The target was a nodulation protein from the Rhizobium/Agrobacterium group, or possibly one domain of it. The site was a helical surface that mixed acidic side chains with small alanines and aromatic rings.

Target sequence: MSIVGRLISRFPHRELPIRRLLAQSAEFRAVCADYEEALAAMRHWQATNCDAKAKEYGAFASELEAEIVRMLDLSTEPKP

Starting nanobody: QVQLVESGGGLVQPGGSLRLSCAASGFEFSSFPMSWVRQAPGEGFEWVSSIFRLGRTIDGDSAKGRFTTSRDDAKNTLYLQMSNLQPEDTGVYYCATINFSSDSFRITSWGQGTQVTVSS

Predicted complex (target, then binder):
């Protein structure tokens, strides 16, 4: 599944701002890339039964998810 | 071509400090997470720390709250500030790029390393 598909699945009803920000914002692309890699690192450490490290990467992923939501919300605010 | 050049290693007494640098070229440094790894004589590689694109660091157990990783994207440089060094920190320290999206962490590029020796 592509990064676009994974983001749309995670944030339903946000397809247009996701596609817009991925095309237009280097910052959004960096946040999304770090998010995906933090999740991959979390899964790696879970698979090796290193719960403390998995929790650390999971917390980081949650911070990045919150930032993604903030950026999407700012992108969807209507102009008067 | 990707190049990573570590520097700043040396001989230091226990309790001492060093700052390592890694000069990167041949790729878009700001687009990649970076890592420090080390190898003691006769041992495998040990992950020291990683720093993500936006500056968040995740430290390995060996850092023990003693090491600080940072990056300066404008200078294409990765740093490791080490403090309270002990003999068990002796080894070659490498700057690396790591692929987190594989089934295992894979180091995709390495520098030649810089030697850190902690000895009285």
């Amino acid at each position: 599944m592509s990064i676009v598909g994974r983001l749309i699945s995670r944030f339903p009803h946000r397809e247009l701002p996701i596609r817009r920000l991925l095309a237009q914002s280097a910052e959004f692309r960096a946040v999304c890339a770090d998010y995906e890699e933090a999740l991959a690192a979390m899964r790696h450490w879970q698979a090796t039964n290193c719960d403390a490290k998995a929790k650390e990467y999971g917390a980081f992923a949650s911070e990045l998810e919150a930032e993604i939501v903030r950026m999407l919300d700012l992108s969807t605010e209507p102009k008067p | 071509q990707v190049q990573l050049v570590e520097s700043g290693g040396g001989l230091v007494q226990p309790g001492g400090s060093l700052r390592l640098s890694c000069a990167a070229s041949g790729f878009e440094f700001s687009s990649f997470p970076m890592s420090w790894v080390r190898q003691a004589p006769g041992e495998g590689f040990e992950w020291v720390s990683s720093i993500f694109r936006l500056g968040r660091t995740i430290d390995g157990d060996s850092a023990k709250g003693r090491f600080t990783t940072s990056r300066d994207d404008a200078k294409n440089t990765l740093y490791l500030q080490m403090s309270n060094l002990q003999p068990e920190d002796t080894g070659v320290y490498y700057c690396a790029t790591i692929n987190f999206s594989s089934d295992s962490f894979r180091i995709t590029s390495w520098g030649q390393g810089t030697q850190v020796t902690v000895s009285s």

Numbering runs sequentially along each chain and follows no antibody scheme. The binder's CDR2 initially lay against the target around Asp34, Glu37, Tyr57 and Phe60, while CDR3 reached toward His44 and Trp45. All structures and outcomes here were computed predictions, and none was measured. Each step edited the best design so far, called the parent.

F105E in the binder's CDR3 produced predicted binding about equivalent to the parent's, so it was not kept. Phe105 had rested on target His44 and Trp45, whereas glutamate found no lasting partner. Binder Phe100 picked up target Ala40, which may have offset the loss.

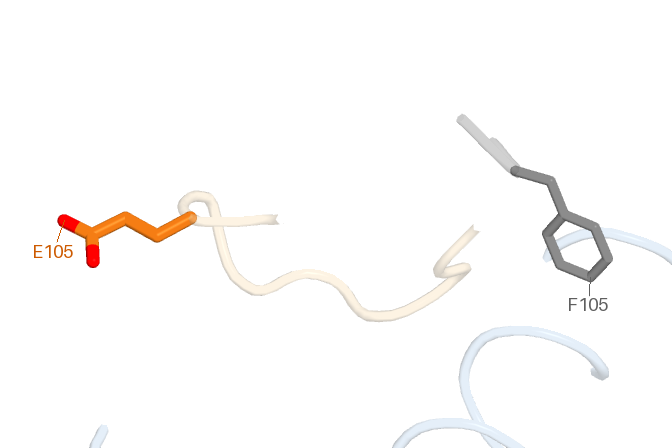
F105E, with the old side chain (gray) overlaid on the pose of the new one (orange) and no target residue, blue in other close-ups, near enough to draw. Each close-up shows one of several predicted models, with close polar atoms joined by dashes; the discussion ignores those that don't recur across predictions.

With F100H+F105Y, predicted binding deteriorated relative to the parent. Binder Phe100 had covered target Glu37 and Ala41, and Phe105 had met His44 and Trp45. Both replacements were more polar, but the variant could not be placed reliably, leaving the cause unresolved.

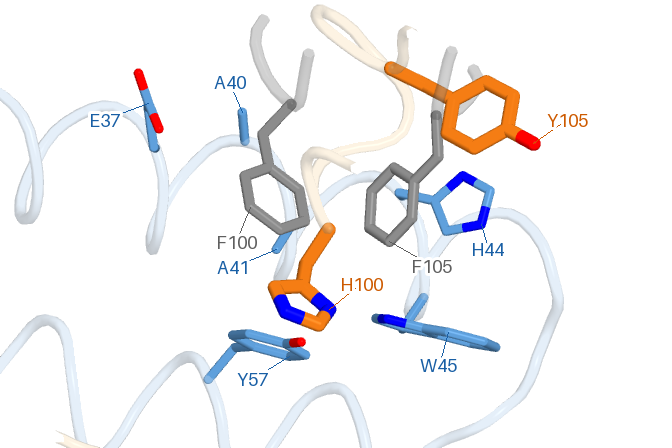
F100H+F105Y laid onto the parent's pose, near target Glu37, Ala41, His44 and Trp45.

The binder bearing L54F fell far short of the parent in the predictions. Leu54 in CDR2 had fitted against target Ala30 and Val31 while its backbone hydrogen-bonded to Asp34. A rigid ring may have been too bulky for that arrangement, though there was no dependable model to check.

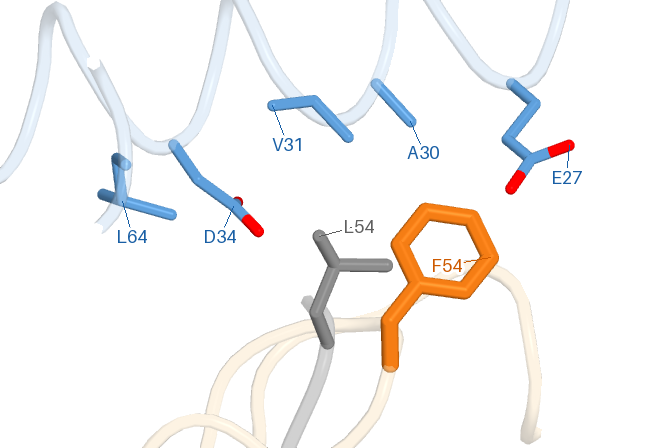
L54F beside target Ala30, Val31 and Asp34.

When F52W+I58T was introduced into CDR2, the modelled complex was tighter, and this became the parent. Trp52 kept the phenylalanine's contacts with target Asp34, Glu37, Tyr57 and Phe60 and added Ala38. Thr58 stayed on target Tyr57 but traded Glu56 for Phe60. The larger ring plausibly filled the space better, although this step could not separate the edits.

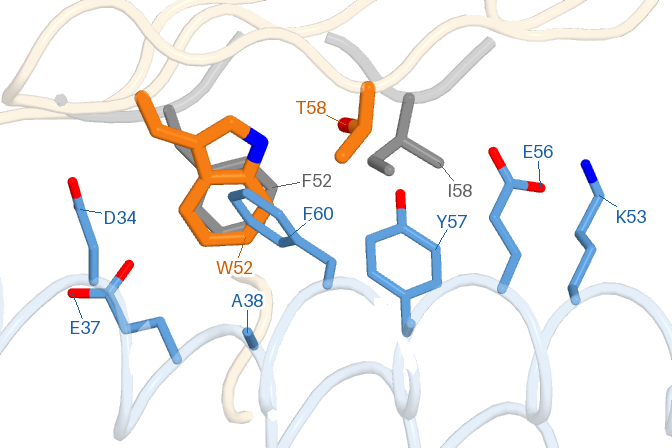
F52W+I58T among target Asp34, Glu37, Ala38, Glu56, Tyr57 and Phe60.

Set against the new parent, F100M+S101G had inferior predicted binding. In that parent, binder Phe100 only grazed target Glu37, Ala40, Ala41 and Tyr57, and Ser101 just reached Ala40. The variant's placement was uncertain. A flexible methionine beside a glycine may have loosened CDR3.

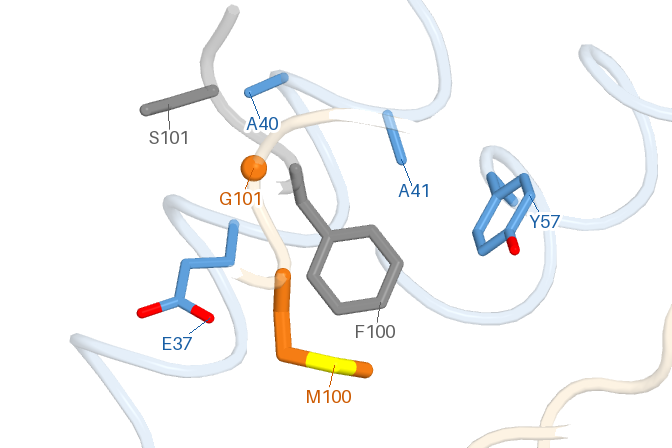
F100M+S101G near target Glu37, Ala40, Ala41 and Tyr57.

D103K produced much looser predicted binding. Asp103 in CDR3 had only brushed target His44, and the variant gave no trustworthy pose, so the contacts did not explain so large a drop. Reversing the charge could have disturbed the loop or its approach to the histidine.

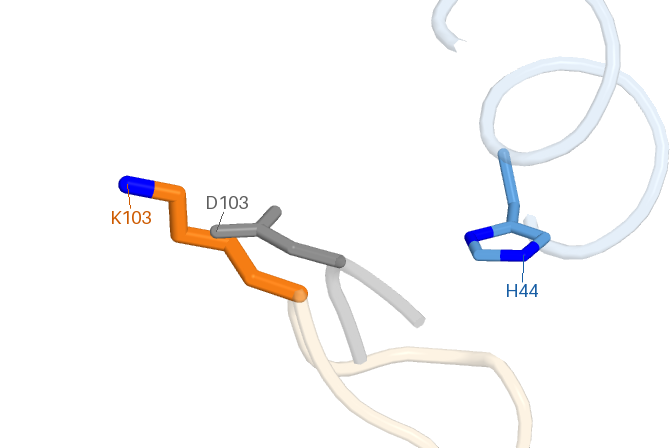
D103K next to target His44.

With P33I in CDR1, predicted binding improved, and the edit was carried forward. Binder Pro33 had hardly reached target Glu37, but isoleucine packed against it, probably using its greater reach to cover the glutamate's nonpolar stem. Binder Phe100 also gained a backbone hydrogen bond to Glu37, while Phe105 lost contact with target Trp45.

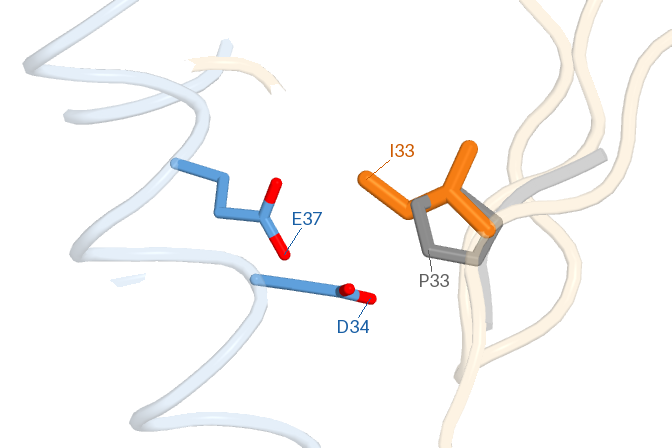
P33I with target Asp34 and Glu37.

The binder bearing S102G was predicted to perform like the parent, which stayed in place. Serine and glycine at this CDR3 position both merely skimmed target Ala40, suggesting that the hydroxyl contributed little.

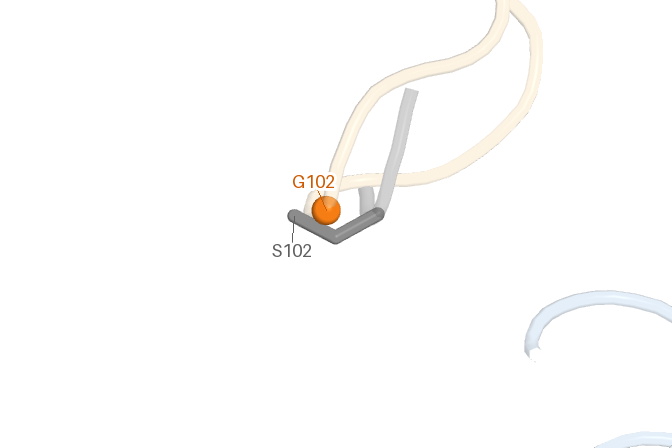
S102G, with no target residue close enough to show.

When W52F+L54T was introduced, the computed complex was far weaker. The smaller ring at binder position 52 lost target Ala38. Thr54 gave up target Ala30, kept Val31 and the backbone bond to Asp34, and added packing and another hydrogen bond to Asp34. Either edit, or their combination, could have been responsible.

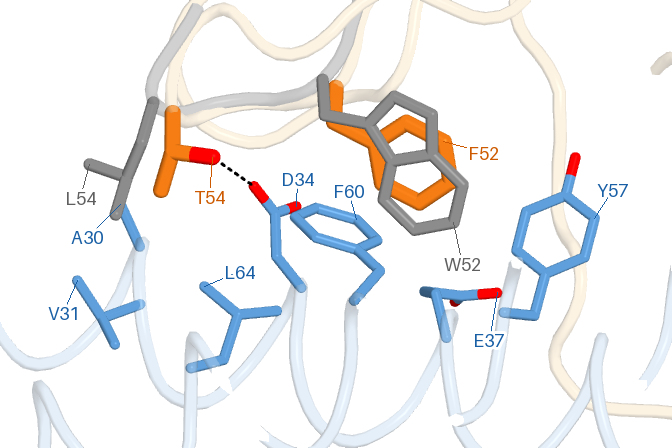
W52F+L54T among target Ala30, Val31, Asp34, Glu37, Tyr57 and Phe60.

The L54F+F100L variant was inferior to the parent in predicted binding. Binder Phe54 kept target Val31 and Asp34 but left Ala30 for Glu27, Glu67 and Met71. Leu100 lost the backbone bond to target Glu37 and the packing on Glu37 and Ala41, and only grazed Trp45 and Tyr57. Binder Thr58 moved from target Tyr57 to Phe60, and Ser101 gained a backbone bond to target His44. The interface seemed to have shifted, with the new contacts failing to repay the losses.

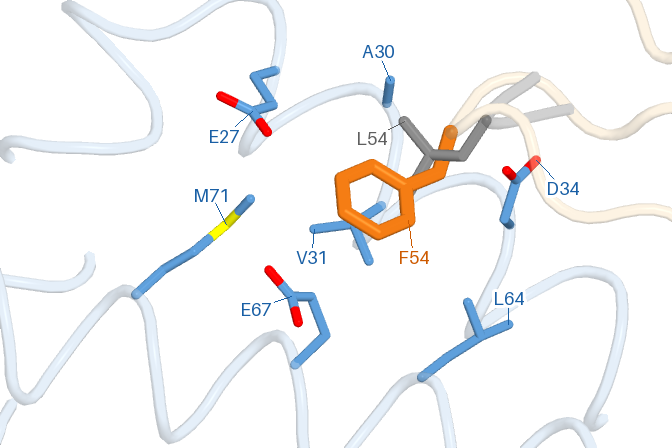
The L54F edit with target Glu27, Ala30, Val31, Asp34, Glu67 and Met71.

R56I in CDR2 gave far looser modelled binding than the parent. Isoleucine still touched target Phe60 but could not replace the arginine's salt bridge to Glu63, probably the main cost. Binder Leu54 also lost target Ala30, and new contacts from binder Thr58 to Phe60 and Phe105 to His44 did not compensate.

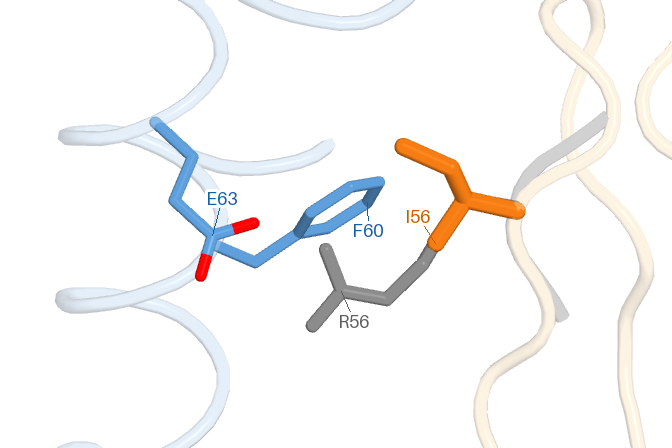
R56I beside target Phe60 and Glu63.

For T58V+I98R, predicted binding deteriorated sharply. Binder Thr58 had leaned on target Tyr57, and Ile98 in CDR3 had lightly touched Glu37. Arginine might seem a natural partner for that glutamate, but no reliable pose emerged, and neither edit could be singled out.

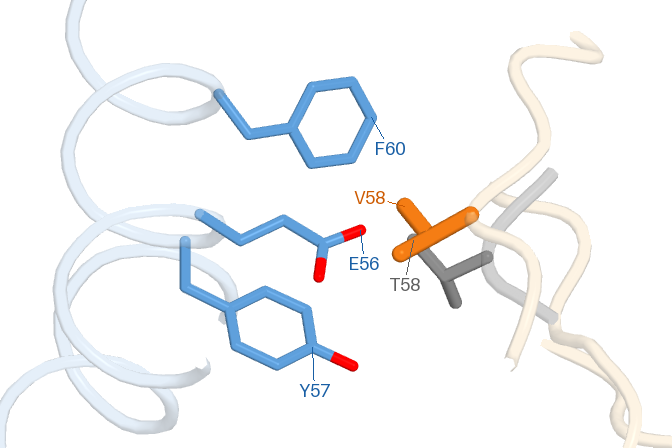
The T58V edit near target Glu56, Tyr57 and Phe60.

The binder bearing W52F alone greatly underperformed the parent in the predictions. Phenylalanine touched the same target residues as tryptophan, even Ala38, and binder Phe105 gained target His44, so lost partners did not explain the result. The broader indole probably covered the surface more completely. This reversal also suggested that W52F was enough to account for the outcome of W52F+L54T.

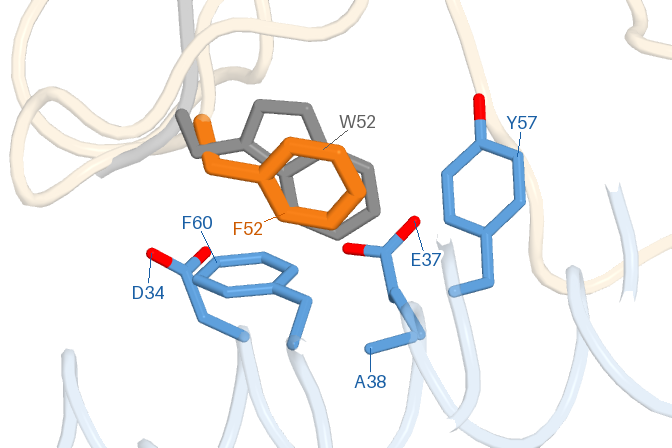
W52F among target Asp34, Glu37, Ala38, Tyr57 and Phe60.

When T58I was introduced, the predicted complex was tighter, and the starting isoleucine returned to the parent. Threonine had been contacting only target Tyr57, whereas isoleucine spanned Tyr57 and Phe60. A larger nonpolar side chain likely suited those rings, implying that the earlier gain from F52W+I58T came from the tryptophan.

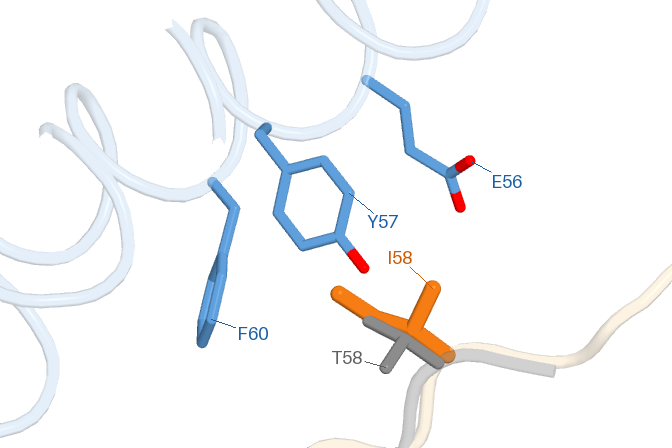
T58I beside target Glu56, Tyr57 and Phe60.

Compared with this parent, F100R was far inferior in computed binding. Arginine formed a salt bridge with target Glu37 but lost the phenylalanine's backbone bond to that residue and its packing on Ala41. Pairing charges apparently could not substitute for a well-seated ring.

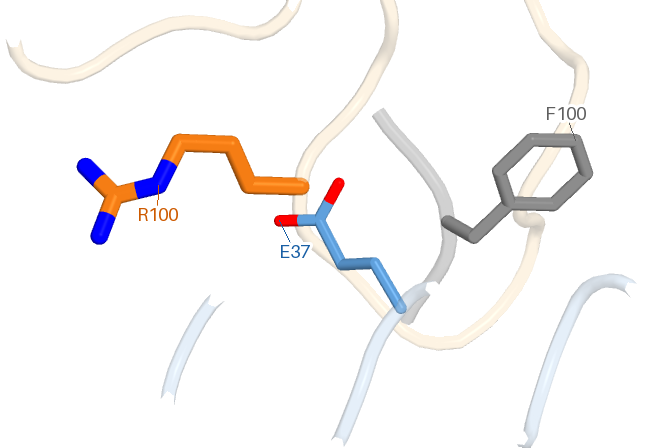
F100R at target Glu37, with the old binder laid onto the new pose.

L54T by itself produced tighter predicted binding and was kept. Threonine preserved leucine's contacts with target Ala30 and Val31 and the backbone bond to Asp34, while adding packing and another hydrogen bond to Asp34. Its methyl and hydroxyl groups seemed well matched to this boundary between nonpolar and acidic surface. Its earlier pairing with W52F may have hidden the benefit, though the parent had also changed.

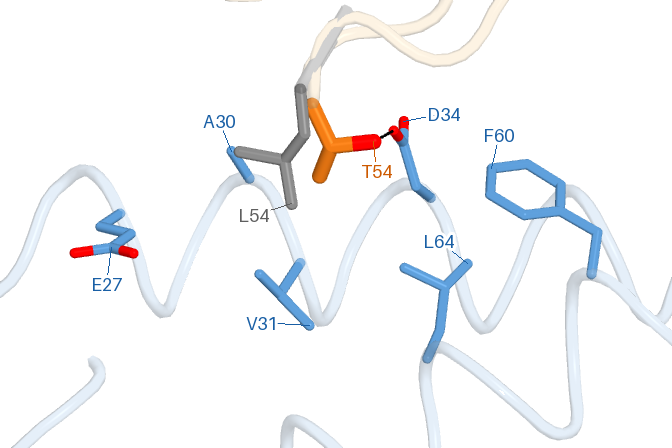
L54T with target Ala30, Val31 and Asp34.

With F100Y, predicted binding was essentially unchanged, and the parent was retained. Tyrosine kept the backbone bond to target Glu37 and contacts with Ala40 and Ala41, exchanged packing on Glu37 for His44, and hydrogen-bonded to Trp45. Binder Asn99 also bonded to Glu37. The new bonds may only have repaid the cost of removing water from polar groups.

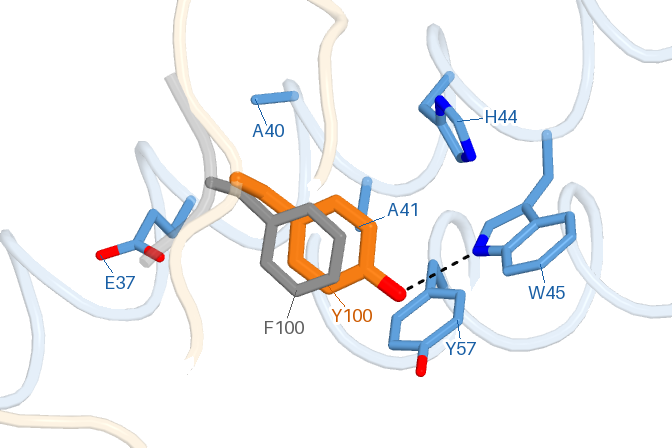
F100Y near target Glu37, Ala40, Ala41, His44 and Trp45.

The best design carried P33I+F52W+L54T. It had a confidently modelled interface and was predicted to bind far better than the start.

Final sequence: QVQLVESGGGLVQPGGSLRLSCAASGFEFSSFIMSWVRQAPGEGFEWVSSIWRTGRTIDGDSAKGRFTTSRDDAKNTLYLQMSNLQPEDTGVYYCATINFSSDSFRITSWGQGTQVTVSS

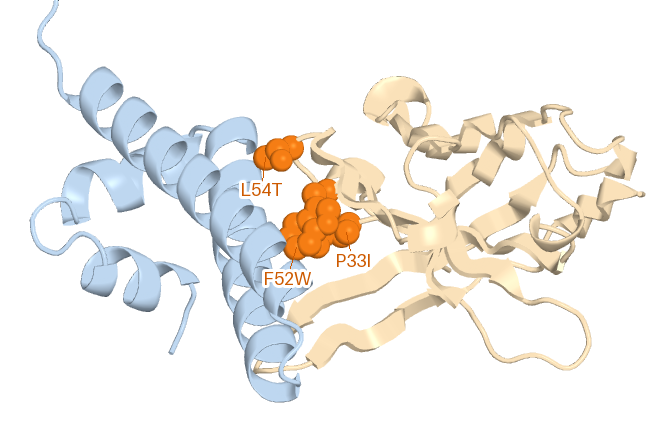
The whole final complex, with the target pale blue, the binder pale orange and the side chains changed from the start as orange spheres.

For this target, the predictions favored an interface carried mainly by the binder's CDR2. That meant a broad tryptophan at position 52, between the target's Asp34 and Glu37 and its Tyr57 and Phe60, with hydrophobic Ile58 against the same rings. It also meant a small hydrogen-bonding threonine at 54 facing target Asp34, and positively charged Arg56 paired with target Glu63. Binder Arg53 formed salt bridges to target Asp34 and Glu37, although no edit tested it.

Outside CDR2, the predictions favored nonpolar Ile33 against target Glu37, and phenylalanine or tyrosine at binder position 100 over target Ala40 and Ala41. Binder Asp103, which ended with a backbone hydrogen bond to target His44, was much preferred to lysine, while positions 102 and 105 tolerated the single edits tried. The models argued against shrinking the ring at binder position 52, putting phenylalanine at 54, removing the charge at 56, or trading the ring at 100 for a salt bridge.